Engineer: What is the target, and where is the site?

Analyst: It is a YgiT-type zinc finger protein from a Candidatus Woesearchaeota archaeon. The site spans strands, cysteine-bearing loops and a helix, mixing acidic and hydrophobic side chains. All structures and binding changes here are computed, and none is confirmed by measurement.

Engineer: The target sequence is: MKKCYICGKGELKKKIIPYKLYGIEVGKYKGEKCTKCGEVFYSEEEVDRMTKRVKELGLWGLETKTKVTKVGNSLDIRINKKIVEFLNIKQGEEVTIYPESKGKLVITI

Our starting antibody Fv is: VH: EVQLVESGGGVVQPGGSLRLSCVASGFRVRVYNMNWVRQAPGKGLEWVAFVRGIVNSKYYAESVRGRFTISRDDSKNTVFLQMDSLRPEDTAIYYCAKDAGESGPDSRNRLRLHWGQGTLVTVSS VL: QSALTQPASVSGSPGQSITISCTGTSSDIGSLKYVSWYRQHPGEAPKAIIFDVSKRPSGISNRFSGSKFGNTASLTISGLQAEDEADYYCAALGNNHEVLFGGGTKVTVL

In silico complex, binder last:
């Protein structure tokens, strides 16, 4: 029996584990989970499948940087095309904008 | 077993650069959120940066943004911290830390860190 | 981002219980849902003793328990022993994927 590489005390049991990114289930993947500490380990082949699926779903590269721009007396933030497509935002759609903290702006679609 | 071995620390003058390495064994770094956390002598823990598993997104503390760069070489199973424009306040033991794999559903940090033993960086003239 | 606030020190006698608080703002740190606690003995790397507010990693004594009320997390050490003398740090997620640590609490066993 394989012992956990972290705690040394639990057994590594094969499990099928869901993987989610940005609230989207990417898929379910084979992992080995420790029976005591809960740590999970994946093979390289399984990680390759995760990565491929993330790209197929259009989730790769959604975290981008943009600059605030000035339009007249207002400031604008451009929402890039990948985010627009992911969120299915339409021109003319009304959104709610509010600060969640001094460092975080939330837009509800 | 899971091990994290940091290296590359040393003594450097203000304005200098260092590159820290964290060689991992027992797991693949590209799957897990990998962190750098530092501790100045006699002080508390301060998170520095992490790189997200799979999608490779990178996040930095404000105190190091623009000066430090975290990176990952998946073929060498190694995480790096490139530190430029070093200041005396960057003097610390720098720890590499692996977050738990159960962050997989949302790719969030679980904040169950497994730590290396650290490498000392001293910024002094 | 606001630091997490911990008392600088807490002391207790062998066999007693002590509690360490960790306070943040709910708007800055996401309601403390992913709070963890680390113990650091002198000259050693930190070690996780609590994660997800109240869960213990394998090999951590059930004398350690964690809880949360409002924007304050608590670590309780019951049956205090000499080996519990160490520095203790809480950690939580900030608003922008930052990891926030408390300033640390020195526990002294009298």
């Amino acid at each position: 029996m394989k012992k956990c590489y972290i705690c040394g005390k639990g057994e590594l049991k094969k499990k099928i584990i869901p993987y989610k990114l940005y609230g989207i289930e990417v898929g379910k993947y084979k992992g080995e989970k420790c029976t005591k500490c809960g740590e999970v380990f994946y093979s390289e082949e399984e990680v390759d499948r995760m990565t491929k699926r993330v790209k197929e779903l259009g989730l790769w590269g959604l975290e981008t940087k943009t600059k605030v721009t000035k339009v007249g007396n207002s400031l604008d933030i451009r929402i890039n095309k990948k985010i627009v497509e992911f969120l299915n935002i339409k021109q003319g759609e009304e959104v709610t904008i509010y600060p969640e903290s001094k460092g975080k702006l939330v837009i509800t679609i | 077993e899971v091990q994290l071995v940091e290296s590359g620390g040393g003594v450097v003058q203000p304005g200098g650069s260092l590159r820290l390495s964290c060689v991992a064994s027992g797991f693949r770094v590209r799957v897990y959120n990998m962190n750098w956390v530092r501790q100045a002598p006699g002080k508390g823990l301060e998170w520095v940066a992490f790189v997200r598993g799979i999608v490779n997104s990178k996040y930095y503390a404000e105190s190091v943004r623009g000066r430090f760069t975290i990176s990952r070489d998946d073929s060498k199973n190694t995480v790096f911290l490139q530190m430029d424009s070093l200041r005396p306040e960057d003097t610390a033991i720098y720890y590499c830390a692996k977050d738990a794999g159960e962050s997989g559903p949302d790719s969030r940090n679980r904040l169950r860190l497994h730590w290396g033993q650290g490498t000392l960086v001293t910024v002094s003239s | 981002q606001s630091a997490l606030t911990q008392p600088a020190s807490v002391s207790g006698s062998p066999g007693q219980s002590i509690t360490i608080s960790c306070t943040g703002t709910s708007s800055d740190i996401g309601s403390l849902k992913y709070v963890s606690w680390y113990r650091q003995h002198p000259g050693e790397a930190p070690k996780a003793i609590i994660f997800d507010v109240s869960k213990r990693p394998s090999g951590i004594s059930n004398r350690f328990s964690g809880s949360k009320f409002g924007n304050t997390a608590s670590l309780t050490i019951s049956g205090l022993q000499a080996e519990d003398e160490a520095d203790y740090y809480c950690a939580a997620l900030g608003n922008n994927h930052e990891v926030l640590f408390g300033g640390g609490t020195k526990v002294t066993v009298l």

Numbering is sequential along each chain. Binder residues are marked VH or VL; the others belong to the target.

VH G26, in CDR-H1, only grazes Y5 and F41. If we introduce VH G26I, should we expect improvement?

Analyst: Yes, improvement is expected, and this becomes the running best. Isoleucine packs against Y5, probably supplying nonpolar surface that glycine lacks. VH Q3 gains a hydrogen bond to the Y5 backbone, while VH V2 loses its contacts with Y5 and I6.

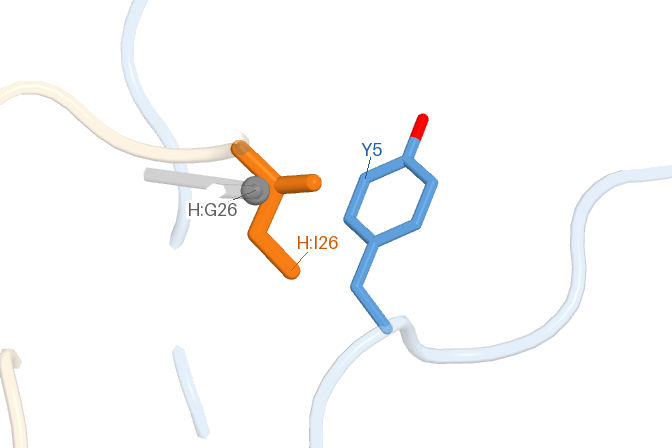
VH G26I beside Y5, with the old side chain gray, the new one orange and target residues blue. Throughout, dashed lines are the polar contacts of just the one model drawn; the text counts only contacts that most of the models share.

Engineer: VH R30 forms salt bridges with E44 and D48, hydrogen-bonds to the E44 backbone and packs against V47. VH G101 has no steady contact. Might VH R30Y with VH G101K bind more poorly?

Analyst: Yes, much poorer binding is expected. No reliable pose emerges, so the new contacts are unknown. Removing a positive charge from the acidic helix is one plausible cause.

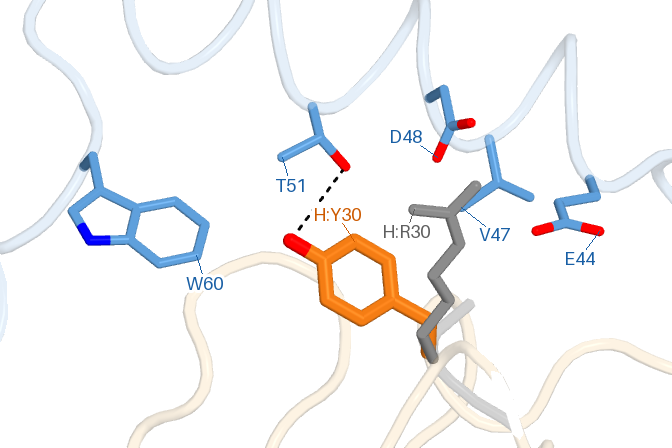
VH R30Y with E44, V47, D48, T51 and W60.

Engineer: VH R112 rests against C37 and hydrogen-bonds to its backbone. Predict the consequence of VH R112F, plus VH G101Q at that free glycine.

Analyst: Probably much weaker engagement. Glutamine only brushes E39, and phenylalanine finds no steady partner. Its ring cannot donate arginine's hydrogen bond, which may explain the decline.

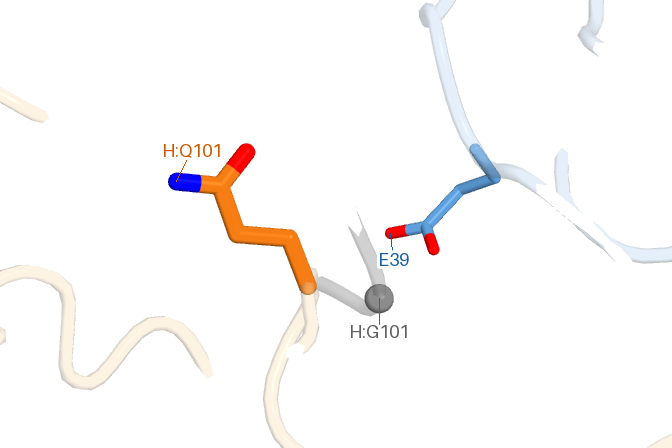
VH G101Q beside E39.

Engineer: In CDR-H2, VH R52 forms a salt bridge with E63, and VH V55 lightly touches L21 and nearby residues. Is VH R52Y with VH V55I favourable or unfavourable?

Analyst: Unfavourable, by prediction. Isoleucine packs against L21, but tyrosine makes no lasting contact, and VH S57 loses its hydrogen bond to E63. VH R65 also comes near the like-charged K65. The lost polar contacts likely outweigh the packing.

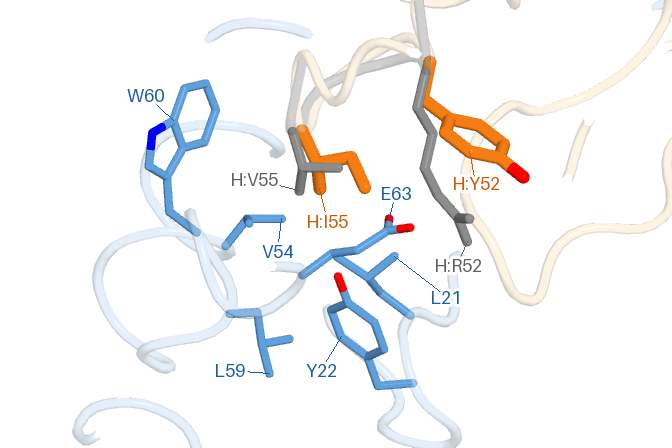
VH V55I and VH R52Y with L21, Y22, V54, L59, W60 and E63.

Engineer: VH V31 packs against Y42 and V47, while VH A100 grazes E39. VH V31M with VH A100L: keep or toss?

Analyst: Either; predicted binding is about the same, so the running best stays. Methionine additionally reaches M50, and leucine still only grazes E39. VH R28 and VH R30 lose their salt bridges to E44, perhaps cancelling the gain.

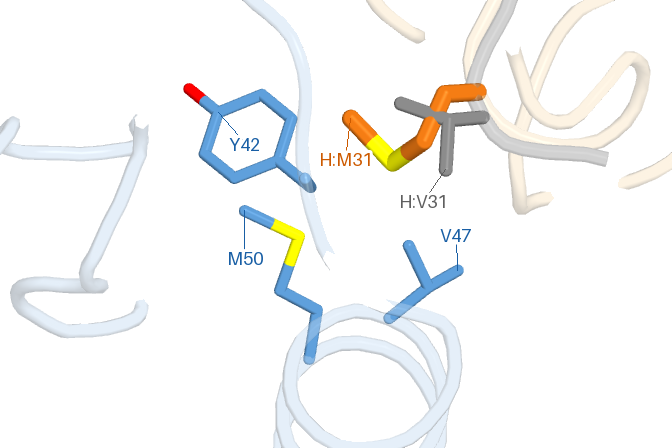
VH V31M with Y42, V47 and M50.

Engineer: VH Y59 hydrogen-bonds to E63, and VH S103 skims P18, Y19 and K20. Should VH Y59L with VH S103D improve the binder?

Analyst: No, expect a decline. Aspartate packs against Y19, but leucine loses touch with the target. The missing hydroxyl for E63 is a likely contributor.

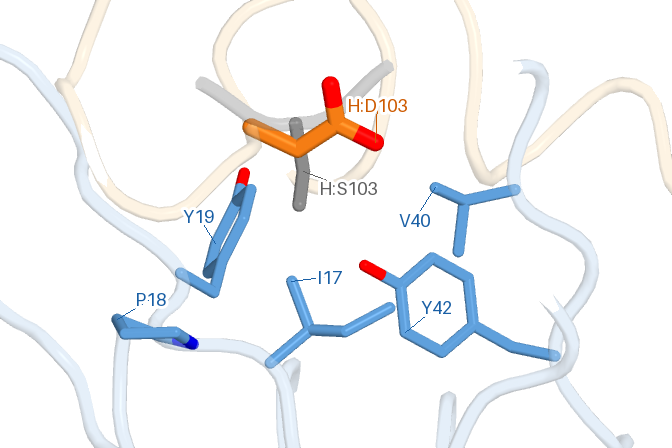
VH S103D with I17, P18, Y19, V40 and Y42.

Engineer: VH Y32 hydrogen-bonds to the V40 backbone, and VH I54 packs against M50 and V54. Might VH Y32R with VH I54F bind more poorly?

Analyst: Yes, far poorer binding is predicted. Arginine keeps the hydrogen bond and adds a salt bridge to E39, while phenylalanine also reaches Y19 and T51. Elsewhere, VH V31 loses its packing against Y42 and VH R30 its salt bridge to E44, but the contacts don't explain so large a drop.

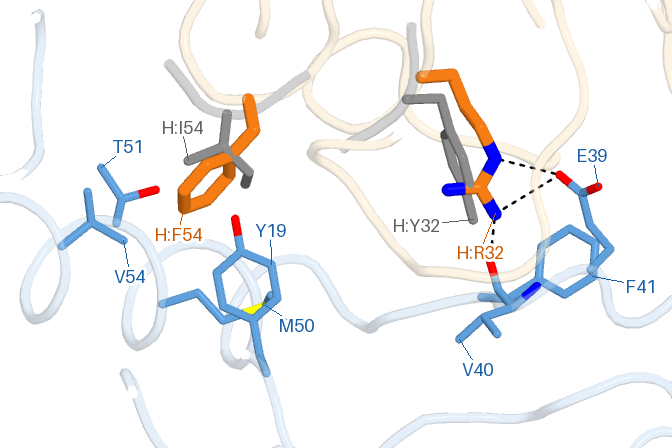
VH I54F and VH Y32R with Y19, E39, V40, F41, M50, T51 and V54.

Engineer: Again VH I54 lies against M50 and V54, and VH A100 grazes E39. Predict the consequence of VH I54T with VH A100R.

Analyst: Probably weaker engagement. Threonine trades that packing for a hydrogen bond to Y19. Arginine pairs with E39 and bonds to the C37 backbone, but the pose shifts and VH R112 loses its own bond there. Reduced hydrophobic contact and competition between the arginines could both matter.

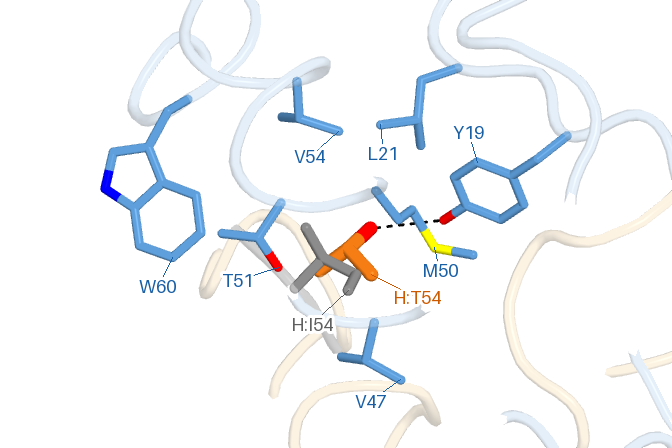
VH I54T with Y19, L21, V47, M50, T51, V54 and W60.

Engineer: VL S58 packs against C7 and K9, and VH G101 still lacks a steady partner. Is VH G101Q with VL S58A favourable or unfavourable?

Analyst: Favourable, the prediction says, and both enter the running best. Alanine keeps serine's contacts, while the glutamine's backbone hydrogen-bonds to E39 and to the V40 backbone. Glutamine is less flexible than glycine and may steady CDR-H3, though neither substitution is isolated. Its presence here also points to VH R112F as the earlier problem.

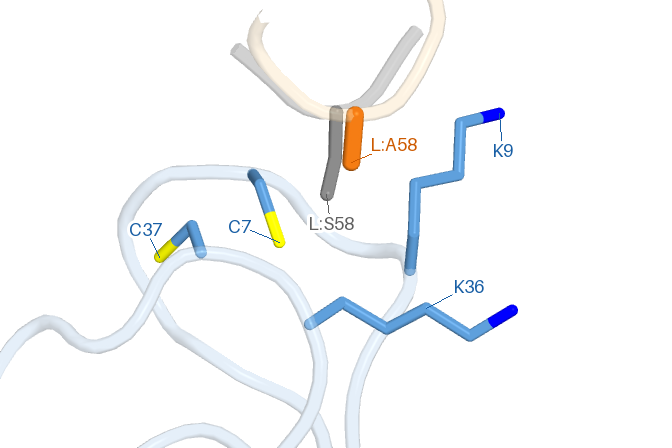
VL S58A with C7, K9, K36 and C37.

Engineer: VH I54 now contacts M50, T51 and V54. VH K98 packs against I6 and forms a salt bridge with E39. VH I54M with VH K98F: keep or toss?

Analyst: Toss; modelled binding worsens. Methionine exchanges V54 for Y19, and phenylalanine keeps I6 but cannot pair with E39. VH R30 also loses its links to D48 and the E44 backbone. The missing charge pairs are plausible causes.

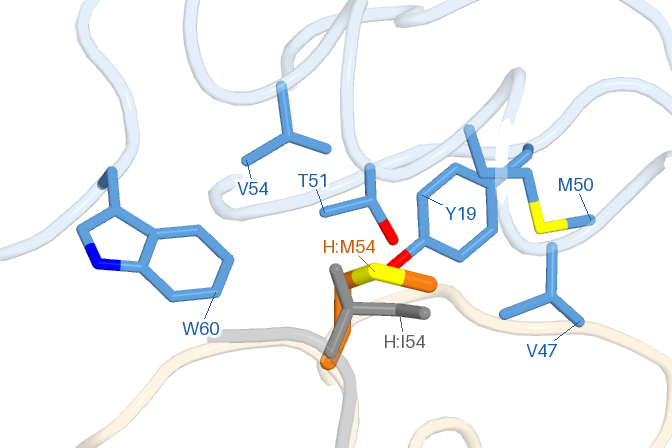
VH I54M with Y19, V47, M50, T51, V54 and W60.

Engineer: VH R30 contacts the E44 backbone, V47 and D48. Should VH R30W alone improve the binder?

Analyst: No, expect a large decline. Tryptophan packs against E44 and V47, but the hydrogen bond and the D48 salt bridge disappear. This single substitution suggests that aromatic packing cannot replace arginine's polar contacts here.

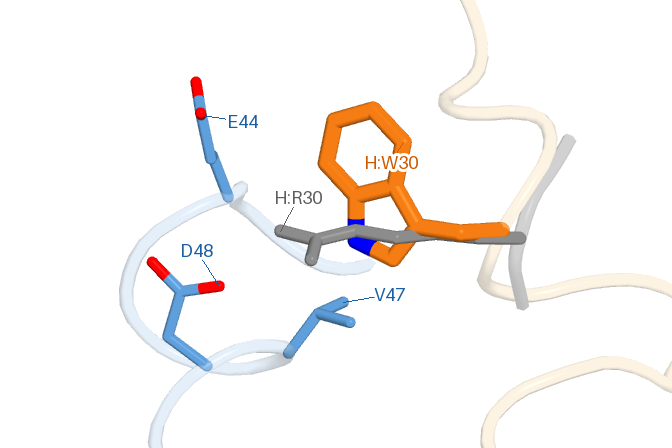
VH R30W with E44, V47 and D48.

Engineer: VH Y32 bonds to the V40 backbone, and VH R52 pairs with E63. Might VH Y32K with VH R52H bind more poorly?

Analyst: Yes, expect much poorer binding. Lysine keeps the V40 bond and pairs with E39, while histidine leaves E63 and only brushes Y19 and L21. Shorter and mostly neutral, histidine probably suits glutamate poorly, though losing the tyrosine ring may also hurt.

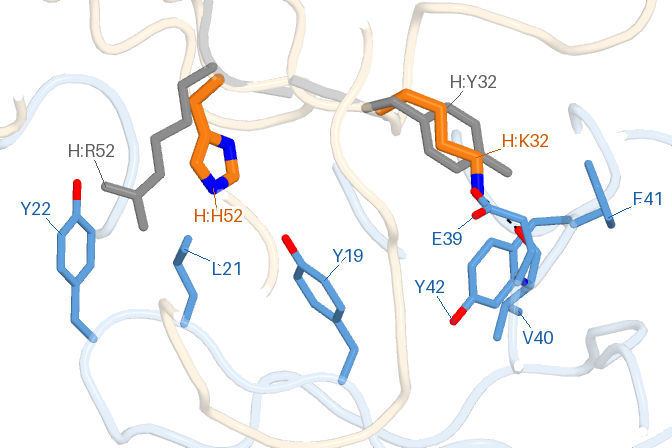
VH Y32K and VH R52H with Y19, L21, Y22, E39, V40, F41 and Y42.

Engineer: VH A100 grazes E39, and VH E102 packs against G38. Predict the consequence of VH A100V with VH E102A.

Analyst: Probably far weaker engagement. Valine has no steady contact, and the new alanine leaves G38 and only skims Y19. These small losses don't readily explain the size of the decline.

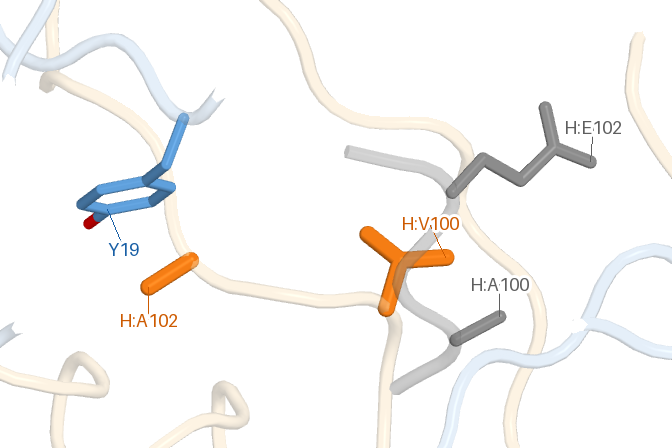
VH E102A and VH A100V with Y19, the old binder overlaid on the new pose.

Engineer: VH R28 forms a salt bridge with E44, as VH R52 does with E63. Is VH R28H with VH R52K favourable or unfavourable?

Analyst: Favourable by prediction, so both join the running best. Histidine packs against S43 and E44 and hydrogen-bonds to the E44 backbone, while lysine preserves the E63 salt bridge. A closer fit at the helix's start may help, but the credit cannot be divided.

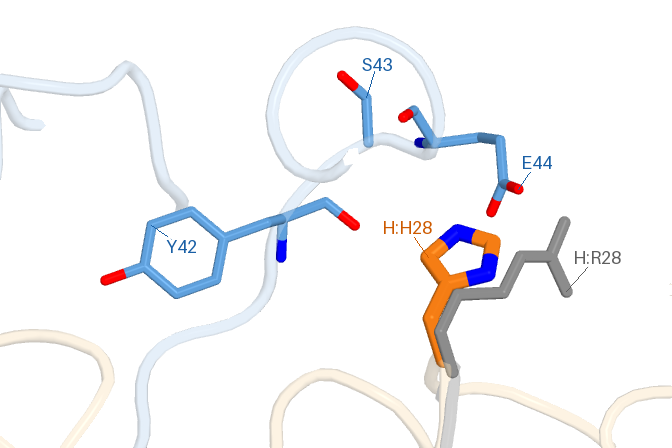
VH R28H with Y42, S43 and E44.

Engineer: Which candidate is best overall?

Analyst: That last one, carrying VH G26I, R28H, R52K and G101Q with VL S58A. It is predicted to bind far better than the start, and its modelled interface is confident.

Its sequence is: VH: EVQLVESGGGVVQPGGSLRLSCVASIFHVRVYNMNWVRQAPGKGLEWVAFVKGIVNSKYYAESVRGRFTISRDDSKNTVFLQMDSLRPEDTAIYYCAKDAQESGPDSRNRLRLHWGQGTLVTVSS VL: QSALTQPASVSGSPGQSITISCTGTSSDIGSLKYVSWYRQHPGEAPKAIIFDVSKRPAGISNRFSGSKFGNTASLTISGLQAEDEADYYCAALGNNHEVLFGGGTKVTVL

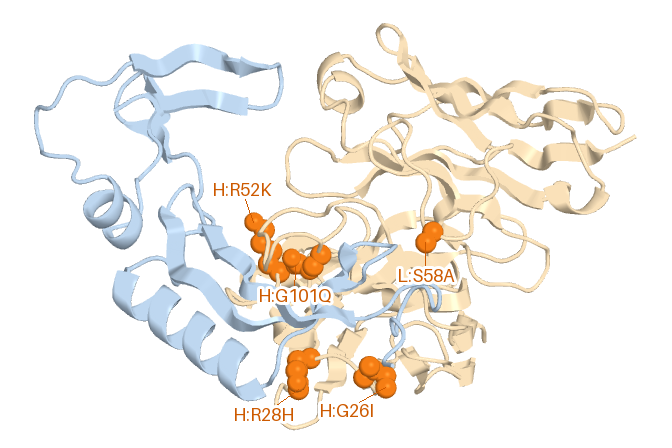
The final complex, with the target pale blue, the binder pale orange and side chains differing from the start as orange spheres.

Engineer: What does this target want from a binder?

Analyst: The predictions favour positive charges facing its acids: VH R30 at D48, VH K52 at E63, and VH K98 and R112 at E39. They favour nonpolar packing by VH I26 on Y5, VH V31 on Y42 and V47, and VH I54 on M50 and V54. Hydrogen bonds complete the site, from VH H28, Y32, Q101 and R112 to the target's backbone and from VH Y59 to E63.

They argue against swapping those positive residues for aromatics, most clearly at VH R30. Extra positive charge near E39 and replacements of VH I54 also fare poorly, although that evidence comes only from paired substitutions.